# Minibinder design against a Phyllobacterium cupin domain-containing protein

The target is a cupin domain-containing protein from Phyllobacterium.

Target sequence: MPNVISVHPLVVQAGPRVLSSGDPFAKARVVVFSAEDKIVAGSCGLASGTSGSTSYPHHELIIVRGGKLILDDGIRVVTLVQGSVAVVPQGISVGWSADVLAKWDFMSFAGEADPAAKETGIVLFDLDAPRPPSASPSAELLISAEPRCQNRRWYVDPSGEWTAGVWSSTPYHRRPMNYVYYEMMHMLEGQVEIGDGNGEDTIWSPGKTCLLPKGASLAWNSREDVLKIYGTWRPS

Starting binder: DKEELFDQMIEILESQLEELESKKGKGNEDYDKGIKEYEKKLEKMKEMASNPDVDVDKFEDKFLLLFIMFNEILDLFD

Computed backbone of the complex, before any changes:
Amino acid sequence: MPNVISVHPLVVQAGPRVLSSGDPFAKARVVVFSAEDKIVAGSCGLASGTSGSTSYPHHELIIVRGGKLILDDGIRVVTLVQGSVAVVPQGISVGWSADVLAKWDFMSFAGEADPAAKETGIVLFDLDAPRPPSASPSAELLISAEPRCQNRRWYVDPSGEWTAGVWSSTPYHRRPMNYVYYEMMHMLEGQVEIGDGNGEDTIWSPGKTCLLPKGASLAWNSREDVLKIYGTWRPS
Amino acid sequence: DKEELFDQMIEILESQLEELESKKGKGNEDYDKGIKEYEKKLEKMKEMASNPDVDVDKFEDKFLLLFIMFNEILDLFD
């Protein structure tokens, strides 16, 4: 039975993986998880340098932990520094340059190119943007009172299966739920205990990133307000 | 545990060095030079790992740089 996988800090390597031959960062990736020839998650470290533009071979959520990553999508130059969050849609033309060591957590999805993104480019998250109310856990799973959850989707791929955004919740505790999707989550505020309910829970606190794999049975216990970045792939 | 984390990272880098060394002498001169430089940096990381005051983020930075170097060296083999 699969369990939570640490993306940051790096504690395990899932094995060498190259997403595709067109990946401009293939040599810079430390892959910790991959599945179904569709998703990859891990950390990326990029020494200083530049590259010309290439067609981006997958959708990618980027959460920068340090250094400076500069992306040029032909529409604008986007500068990503510690705390920056962005999606690079599949199919857009992207060049890059980097400072001493740009480092980020990533989740990628090899889907279909997004033709609309050629006009809108890289999606830069605004973490201060309001988040509308969203669904809470089903009542049959709740151990605690029902929380109030909020969500803002910043990107949805053309198939509708891969989404990335920002989610928050008041405290709650729920029984293990069977995950029918893959999620990478990065904690911005608060902490959460995640595990199978057998007392081997792991704690995810601000600055940490994990992957919740499809097929896992995981409980959620947060005792304070939490805020996270997510990337989710729900296969149809 | 910080010590366990550093040990796991070192183990990955040692496995990479073993892979590079398995191809030594079959590539060009720059490949063999790259292996020597990688080994030198890995030894410095092992020394760093024995220091209880080392910051986890700083150690991870070195790990990522060596991971990049590994891939650059493999390209020289072609």
């Amino acid at each position: 039975m699969p369990n939570v996988i640490s993306v940051h800090p790096l504690v395990v390597q899932a094995g060498p993986r190259v997403l595709s031959s067109g990946d401009p960062f293939a040599k810079a990736r430390v892959v910790v998880f991959s599945a179904e020839d569709k998703i990859v998650a891990g950390s990326c470290g990029l020494a200083s340098g530049t590259s010309g533009s290439t067609s981006y071979p997958h959708h990618e959520l980027i959460i920068v932990r340090g250094g400076k990553l500069i992306l040029d999508d032909g529409i604008r130059v986007v500068t990503l520094v510690q705390g920056s969050v962005a999606v690079v849609p599949q199919g857009i033309s992207v060049g890059w340059s980097a400072d001493v060591l740009a480092k980020w957590d990533f989740m990628s999805f090899a889907g279909e190119a997004d033709p609309a993104a050629k006009e809108t480019g890289i999606v830069l998250f605004d973490l201060d943007a309001p988040r509308p109310p969203s669904a809470s856990p089903s009542a049959e799973l709740l151990i605690s009172a029902e929380p109030r959850c909020q969500n803002r989707r910043w990107y949805v791929d053309p198939s509708g299966e891969w989404t990335a955004g920002v989610w928050s919740s008041t405290p709650y505790h729920r029984r293990p739920m069977n995950y029918v999707y893959y999620e990478m989550m990065h904690m911005l505020e608060g902490q959460v205990e995640i595990g199978d309910g057998n007392g081997e829970d792991t704690i995810w606190s601000p600055g940490k990133t994990c992957l919740l794999p499809k097929g896992a049975s995981l409980a959620w216990n947060s005792r304070e307000d939490v805020l996270k970045i997510y990337g989710t792939w729900r296969p149809s | 545990d910080k010590e366990e984390l550093f040990d796991q990272m070192i183990e990955i880098l040692e496995s990479q060095l073993e892979e590079l060394e398995s191809k030594k002498g079959k590539g060009n001169e720059d490949y063999d030079k790259g292996i020597k430089e990688y080994e030198k940096k890995l030894e410095k990381m092992k020394e760093m790992a024995s220091n209880p005051d080392v910051d986890v983020d700083k150690f991870e930075d070195k790990f990522l740089l060596l991971f990049i170097m590994f891939n650059e060296i493999l390209d020289l083999f072609d």

All structures and outcomes here are model predictions, and experiments might show something different.

## Trial 1: L65F

The starting binder is the first template. Its L65, in helix 3, rests against target loop residue L101. In silico, affinity declines with L65F. The variant cannot be placed reliably on the target, so its contacts are unknown. A rigid ring may fit beside L101 less well than leucine does.

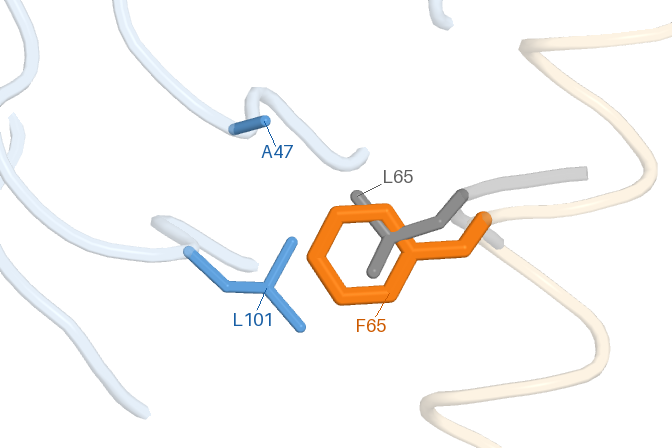
L65F near target A47 and L101, with the old side chain gray, the new one orange and target residues blue. Throughout, dashed lines are the polar contacts of just the one model drawn; some don't hold up in repeat predictions, and the text doesn't count them.

## Trial 2: D57L + L65I

Both changes lie in helix 3, where D57 grazes target H8 and K103 and L65 meets target L101. The computed call is that binding is down, and no dependable pose emerges. Either the lost charge near K103 or isoleucine's different branching could be responsible.

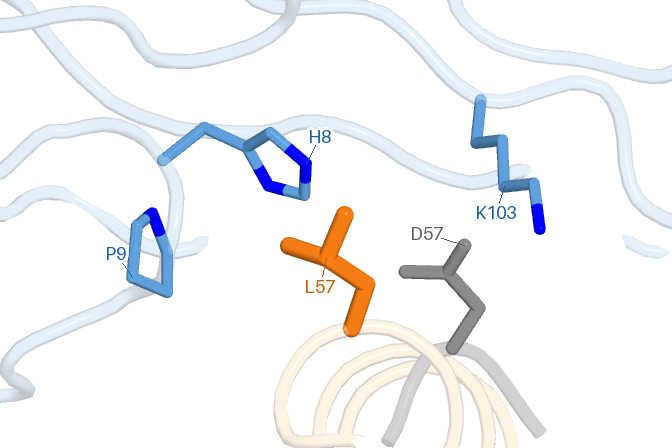
D57L with target H8, P9 and K103.

## Trial 3: L5K + D61R

Binder L5, in helix 1, touches target V11. Binder D61, in helix 3, lies against target L101 and K103 and forms a salt bridge with the lysine. The pair is classed as strongly affinity-reducing in the prediction, with the binding mode unresolved. Arginine would put like charges together at K103, though K5 beside a valine may also cost something.

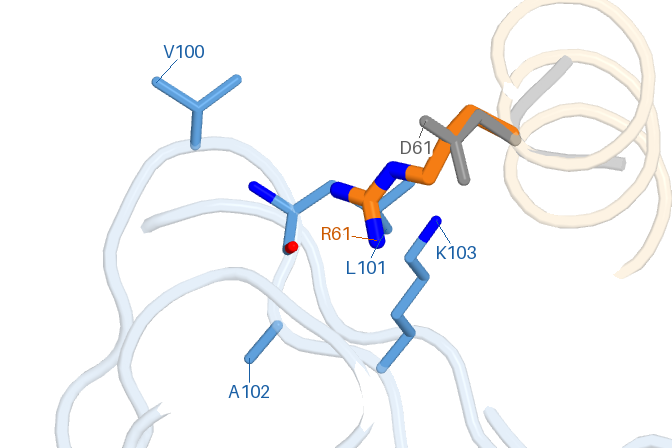
D61R, overlaid on the template's pose, with target V100, L101, A102 and K103.

## Trial 4: L65E + F67V

In helix 3, L65 contacts target L101, and F67 covers target strand residues R29 and V30. The modelled effect on binding is unfavorable, and the variant finds no trustworthy placement. A charge against L101 and a smaller side chain over V30 could each weaken hydrophobic contact.

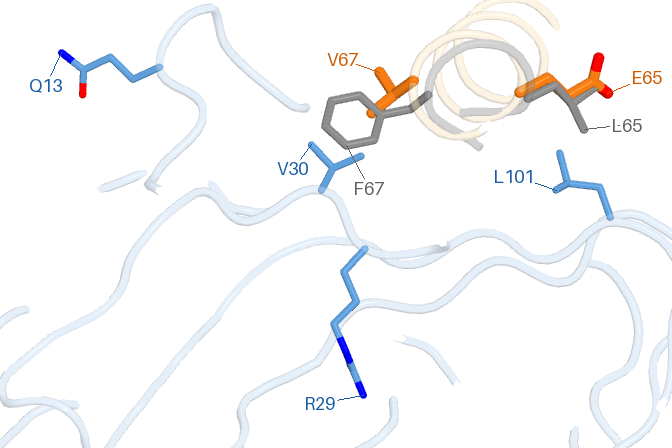
L65E + F67V with target Q13, R29, V30 and L101.

## Trial 5: M9V + D61P

Binder M9 reaches from helix 1 to target L10, while binder D61 pairs with target K103. Predicted affinity falls far below the template's, and the pose is uncertain. Proline removes the charge and probably distorts helix 3, and valine may be too short to reach L10.

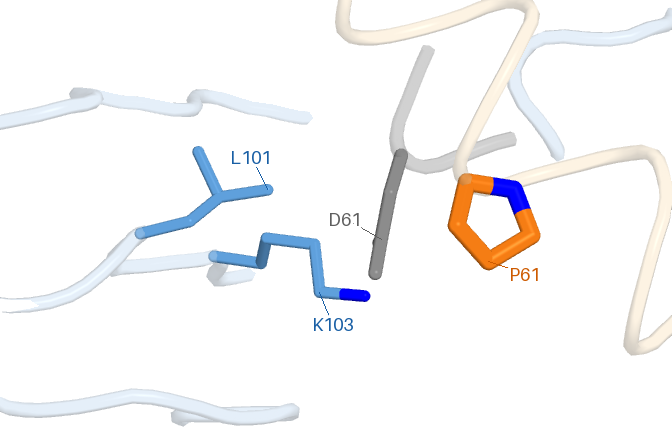
D61P with target L101 and K103.

## Trial 6: D61Y

This trial changes only D61, the binder's contact with target L101 and K103. Binding is predicted to go down. Without a reliable pose the reason is an inference, but tyrosine cannot replace the aspartate's salt bridge.

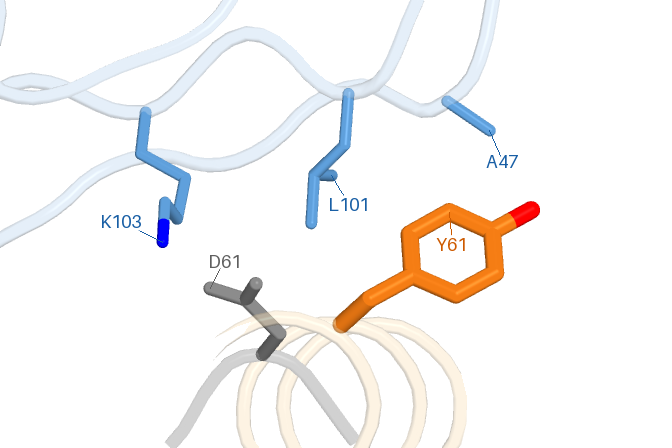
D61Y with target A47, L101 and K103.

## Trial 7: M9Y + I68Q

Binder M9 touches target L10, and I68, in helix 3, sits against target A28 and G45. The prediction classes the pair as strongly affinity-enhancing, and it becomes the template.

Y9 keeps the contact with L10 and adds a hydrogen bond to its backbone. Q68 stays against A28 and hydrogen-bonds to the backbone of target A47. Binder I12 loses its contact with target Q13. Loops often leave backbone groups available, and both new side chains find one. That plausibly explains the gain, although neither change is tested alone.

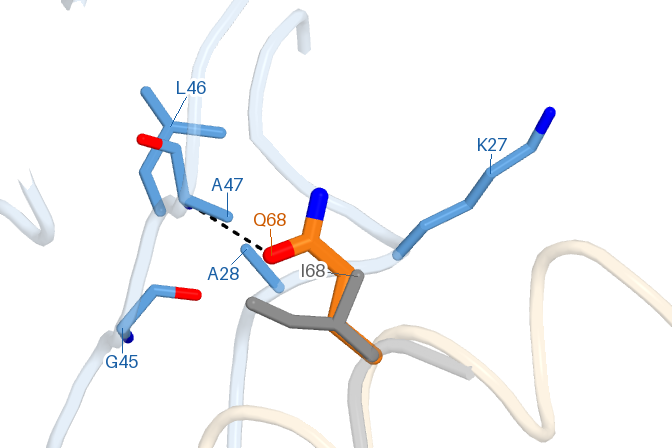
I68Q with target K27, A28, G45, L46 and A47.

## Trial 8: Y9R + E60N

Binder Y9 and E60, the latter in helix 3, both touch target L10 and hydrogen-bond to its backbone. E60 also forms a salt bridge with target R65. The computed effect on binding is very unfavorable, and no credible pose remains. Losing both the ring at L10 and the charge facing R65 is a likely cause, but their shares are unknown.

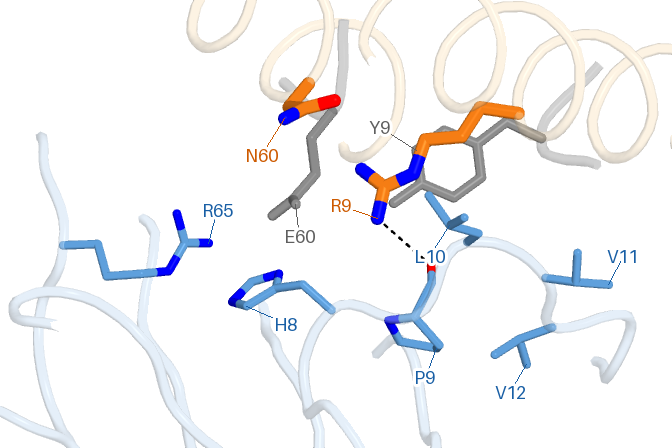
Y9R + E60N with target H8, P9, L10, V11, V12 and R65.

## Trial 9: I12Y

In the template, I12 of helix 1 touches target V12. Modelled affinity improves with I12Y, and the change is carried forward.

Y12 extends along target V12, Q13 and A14. Binder Y9, L64 and F67 gain contacts with target V12, K103 and A28, respectively, while binder D61 loses its close packing against K103. The larger ring probably helps by covering more of the loop.

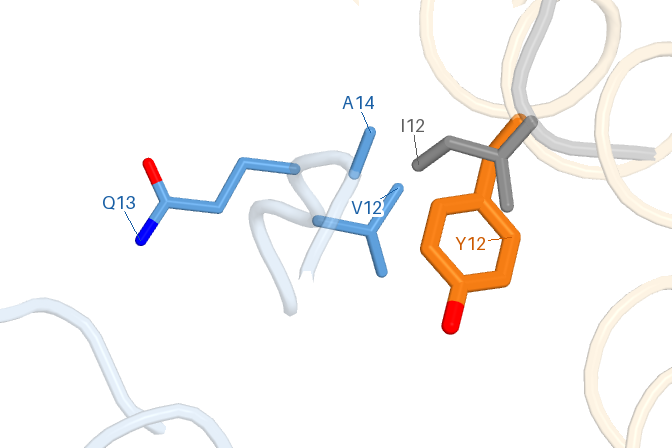
I12Y with target V12, Q13 and A14.

## Trial 10: V56Y + F67N

Both positions are in helix 3. V56 has no lasting contact with the target, while F67 lies over target A28, R29 and V30. The call from the prediction is that binding is up, and both changes join the template.

Y56 leans on target H8 and P9 and hydrogen-bonds to the backbone of L10. N67 keeps the V30 contact and hydrogen-bonds to the backbone of R29. Binder L5 now reaches target P9, binder Q68 trades target A28 for K27, and a salt bridge between binder E19 and target R17 disappears. New coverage and backbone bonds may outweigh those losses, but the credit cannot be divided between the changes.

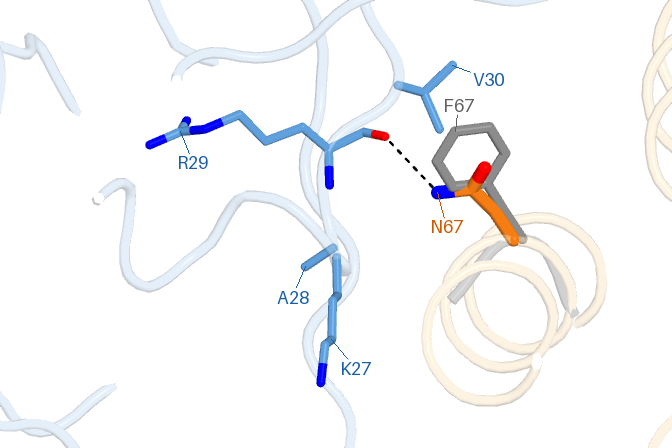
F67N with target K27, A28, R29 and V30.

## Trial 11: L5I + Q68L

Binder L5 touches target P9 and V11. Binder Q68 lies against target K27 and L46 and bonds to the A47 backbone. The variant is classed as affinity-neutral in silico, so the template stays.

I5 only brushes target P9 and L10. L68 gives up the hydrogen bond but nestles against K27, L46 and A47. Nonpolar contact may compensate, which suggests that the glutamine's bond is dispensable in this template.

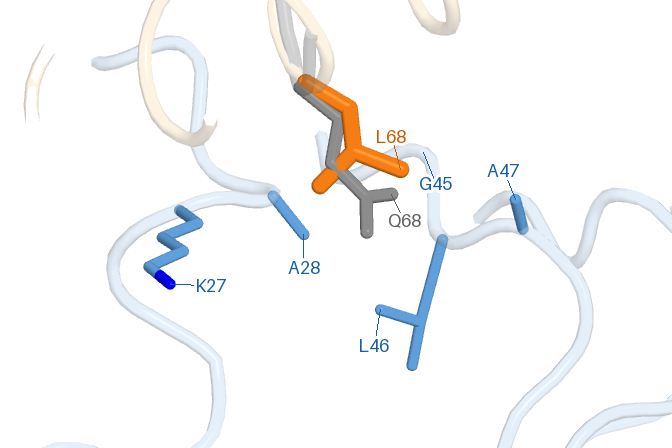
Q68L with target K27, A28, G45, L46 and A47.

## Trial 12: M69F

Binder M69, in helix 3, makes no persistent contact with the target. The predicted effect of M69F on binding is essentially null, and it is not kept. F69 also stays clear of the target, so the ring presumably has nothing to add.

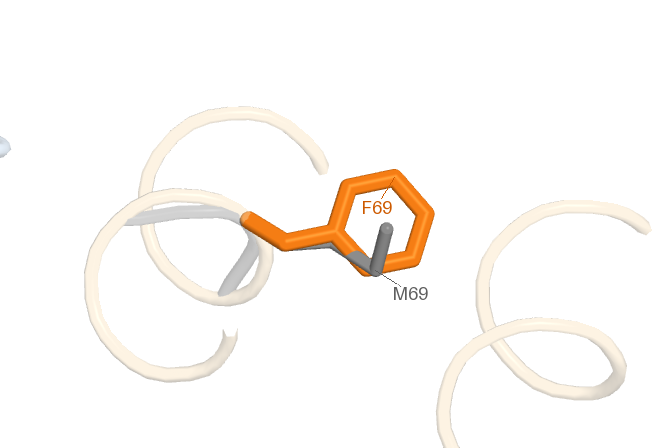
M69F, with no target residue close enough to draw.

## Trial 13: D61W

Binder D61 still touches target L101 and forms its salt bridge with K103. Computed affinity declines relative to the template, which is retained.

W61 spreads over target G66, L101, A102 and K103. Binder D57 picks up a salt bridge with K103, and binder L64 gains target V30. These additions apparently do not make up for the aspartate. As with D61Y, the result suggests that a small acid suits this spot better than a large ring.

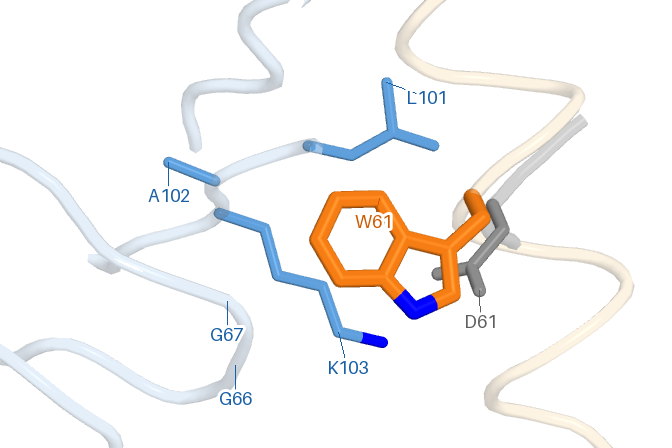
D61W with target G66, G67, L101, A102 and K103.

## Trial 14: L5A + L64F

Binder L5 contacts target P9 and V11, and L64, in helix 3, sits against target C44, G45 and K103. Predicted binding is about flat, and the template stands.

A5 falls out of contact. F64 keeps the leucine's partners and adds target L10, V30 and S43. Binder D57 and E60 gain interactions with K103, but binder Y56 loses target P9 and its bond to the L10 backbone. The gains and losses may cancel.

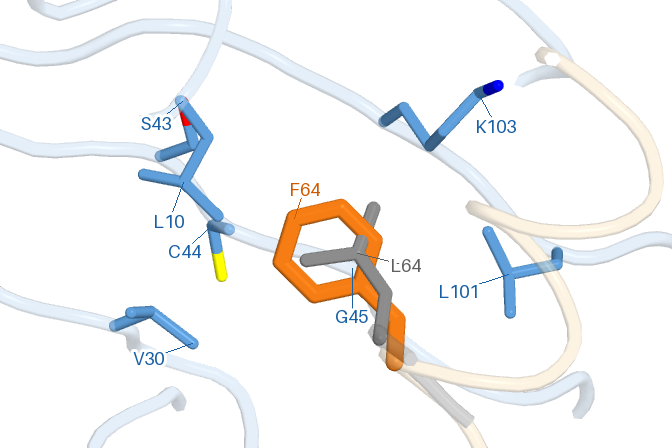
L64F with target L10, V30, S43, C44, G45, L101 and K103.

## Trial 15: L5A + N71H

Binder L5 meets target P9 and V11, while N71, in helix 3, touches target K27 and hydrogen-bonds to its backbone. The prediction classes the pair as affinity-neutral, and neither change is adopted.

A5 again loses contact. H71 stays against K27 but bonds to the target R29 backbone instead. Binder Q8 and E11 engage the target loop around V11 and V12, while binder Y9 loses its L10 bond and V12 contact, and binder Y56 leaves P9. The interface seems to exchange one set of contacts for a comparable one.

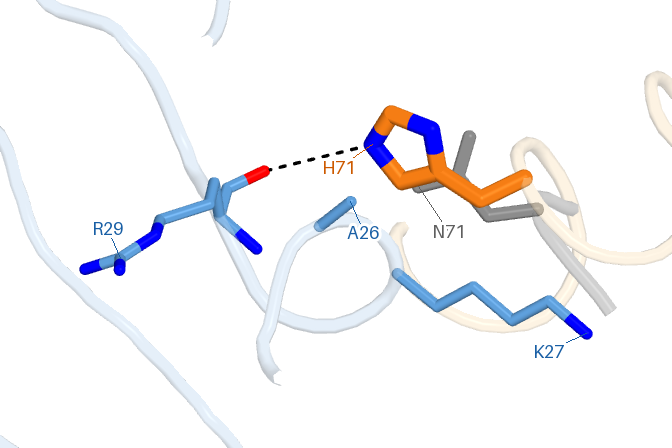
N71H with target A26, K27 and R29.

## Trial 16: K23V

Binder K23, in helix 1, has no regular partner on the target. The modelled effect of K23V on binding is about null, leaving the template unchanged. V23 makes no steady contact either, so the position probably lies outside the interface.

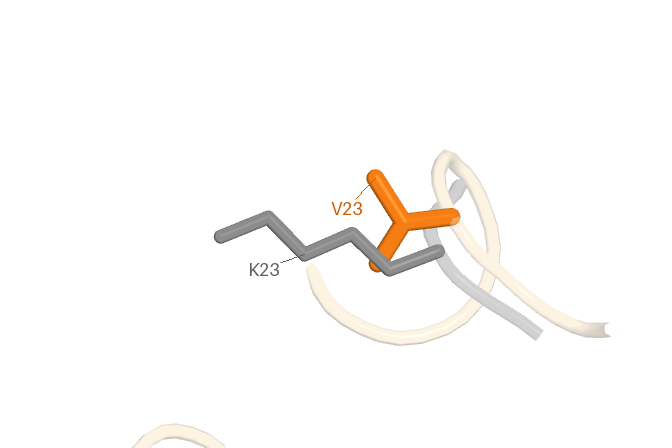
K23V, with no target residue near enough to show.

## The final design

The best design comes from trial 10 and carries M9Y + I12Y + V56Y + F67N + I68Q. It is predicted to bind far better than the starting binder, with a well-defined modelled interface.

Final binder: DKEELFDQYIEYLESQLEELESKKGKGNEDYDKGIKEYEKKLEKMKEMASNPDVDYDKFEDKFLLLNQMFNEILDLFD

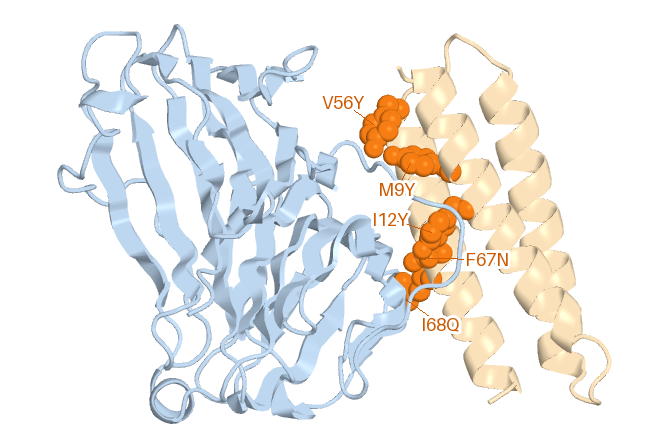
The final complex, with the target pale blue, the binder pale orange and side chains that differ from the start as orange spheres.

## What the target wants

Along target H8 to Q13, the predictions favor tyrosines at binder positions 9, 12 and 56. Their rings cover this stretch, and Y9 and Y56 also bond to the L10 backbone. Only Y12 is shown to help on its own. Binder F63 adds hydrophobic contact with target L10, V12 and V30.

Binder helix 3 carries the rest of the interface. The predictions favor keeping acids at 60 and 61, facing target R65 and K103, and leucine at 65, beside target L101. Binder D75, never varied, pairs with target K27. The amides N67, Q68 and N71 reach the target backbone at R29, A47 and K27, respectively.

In paired changes, the models tolerate isoleucine or alanine at binder position 5, phenylalanine at 64, leucine at 68 and histidine at 71. The changes at 23 and 69, away from the target, bring no predicted gain. What the predictions argue against is replacing binder D61 or L65, or changing Y9 and E60 together: every such variant tried fares worse, even D61W with its broader contact.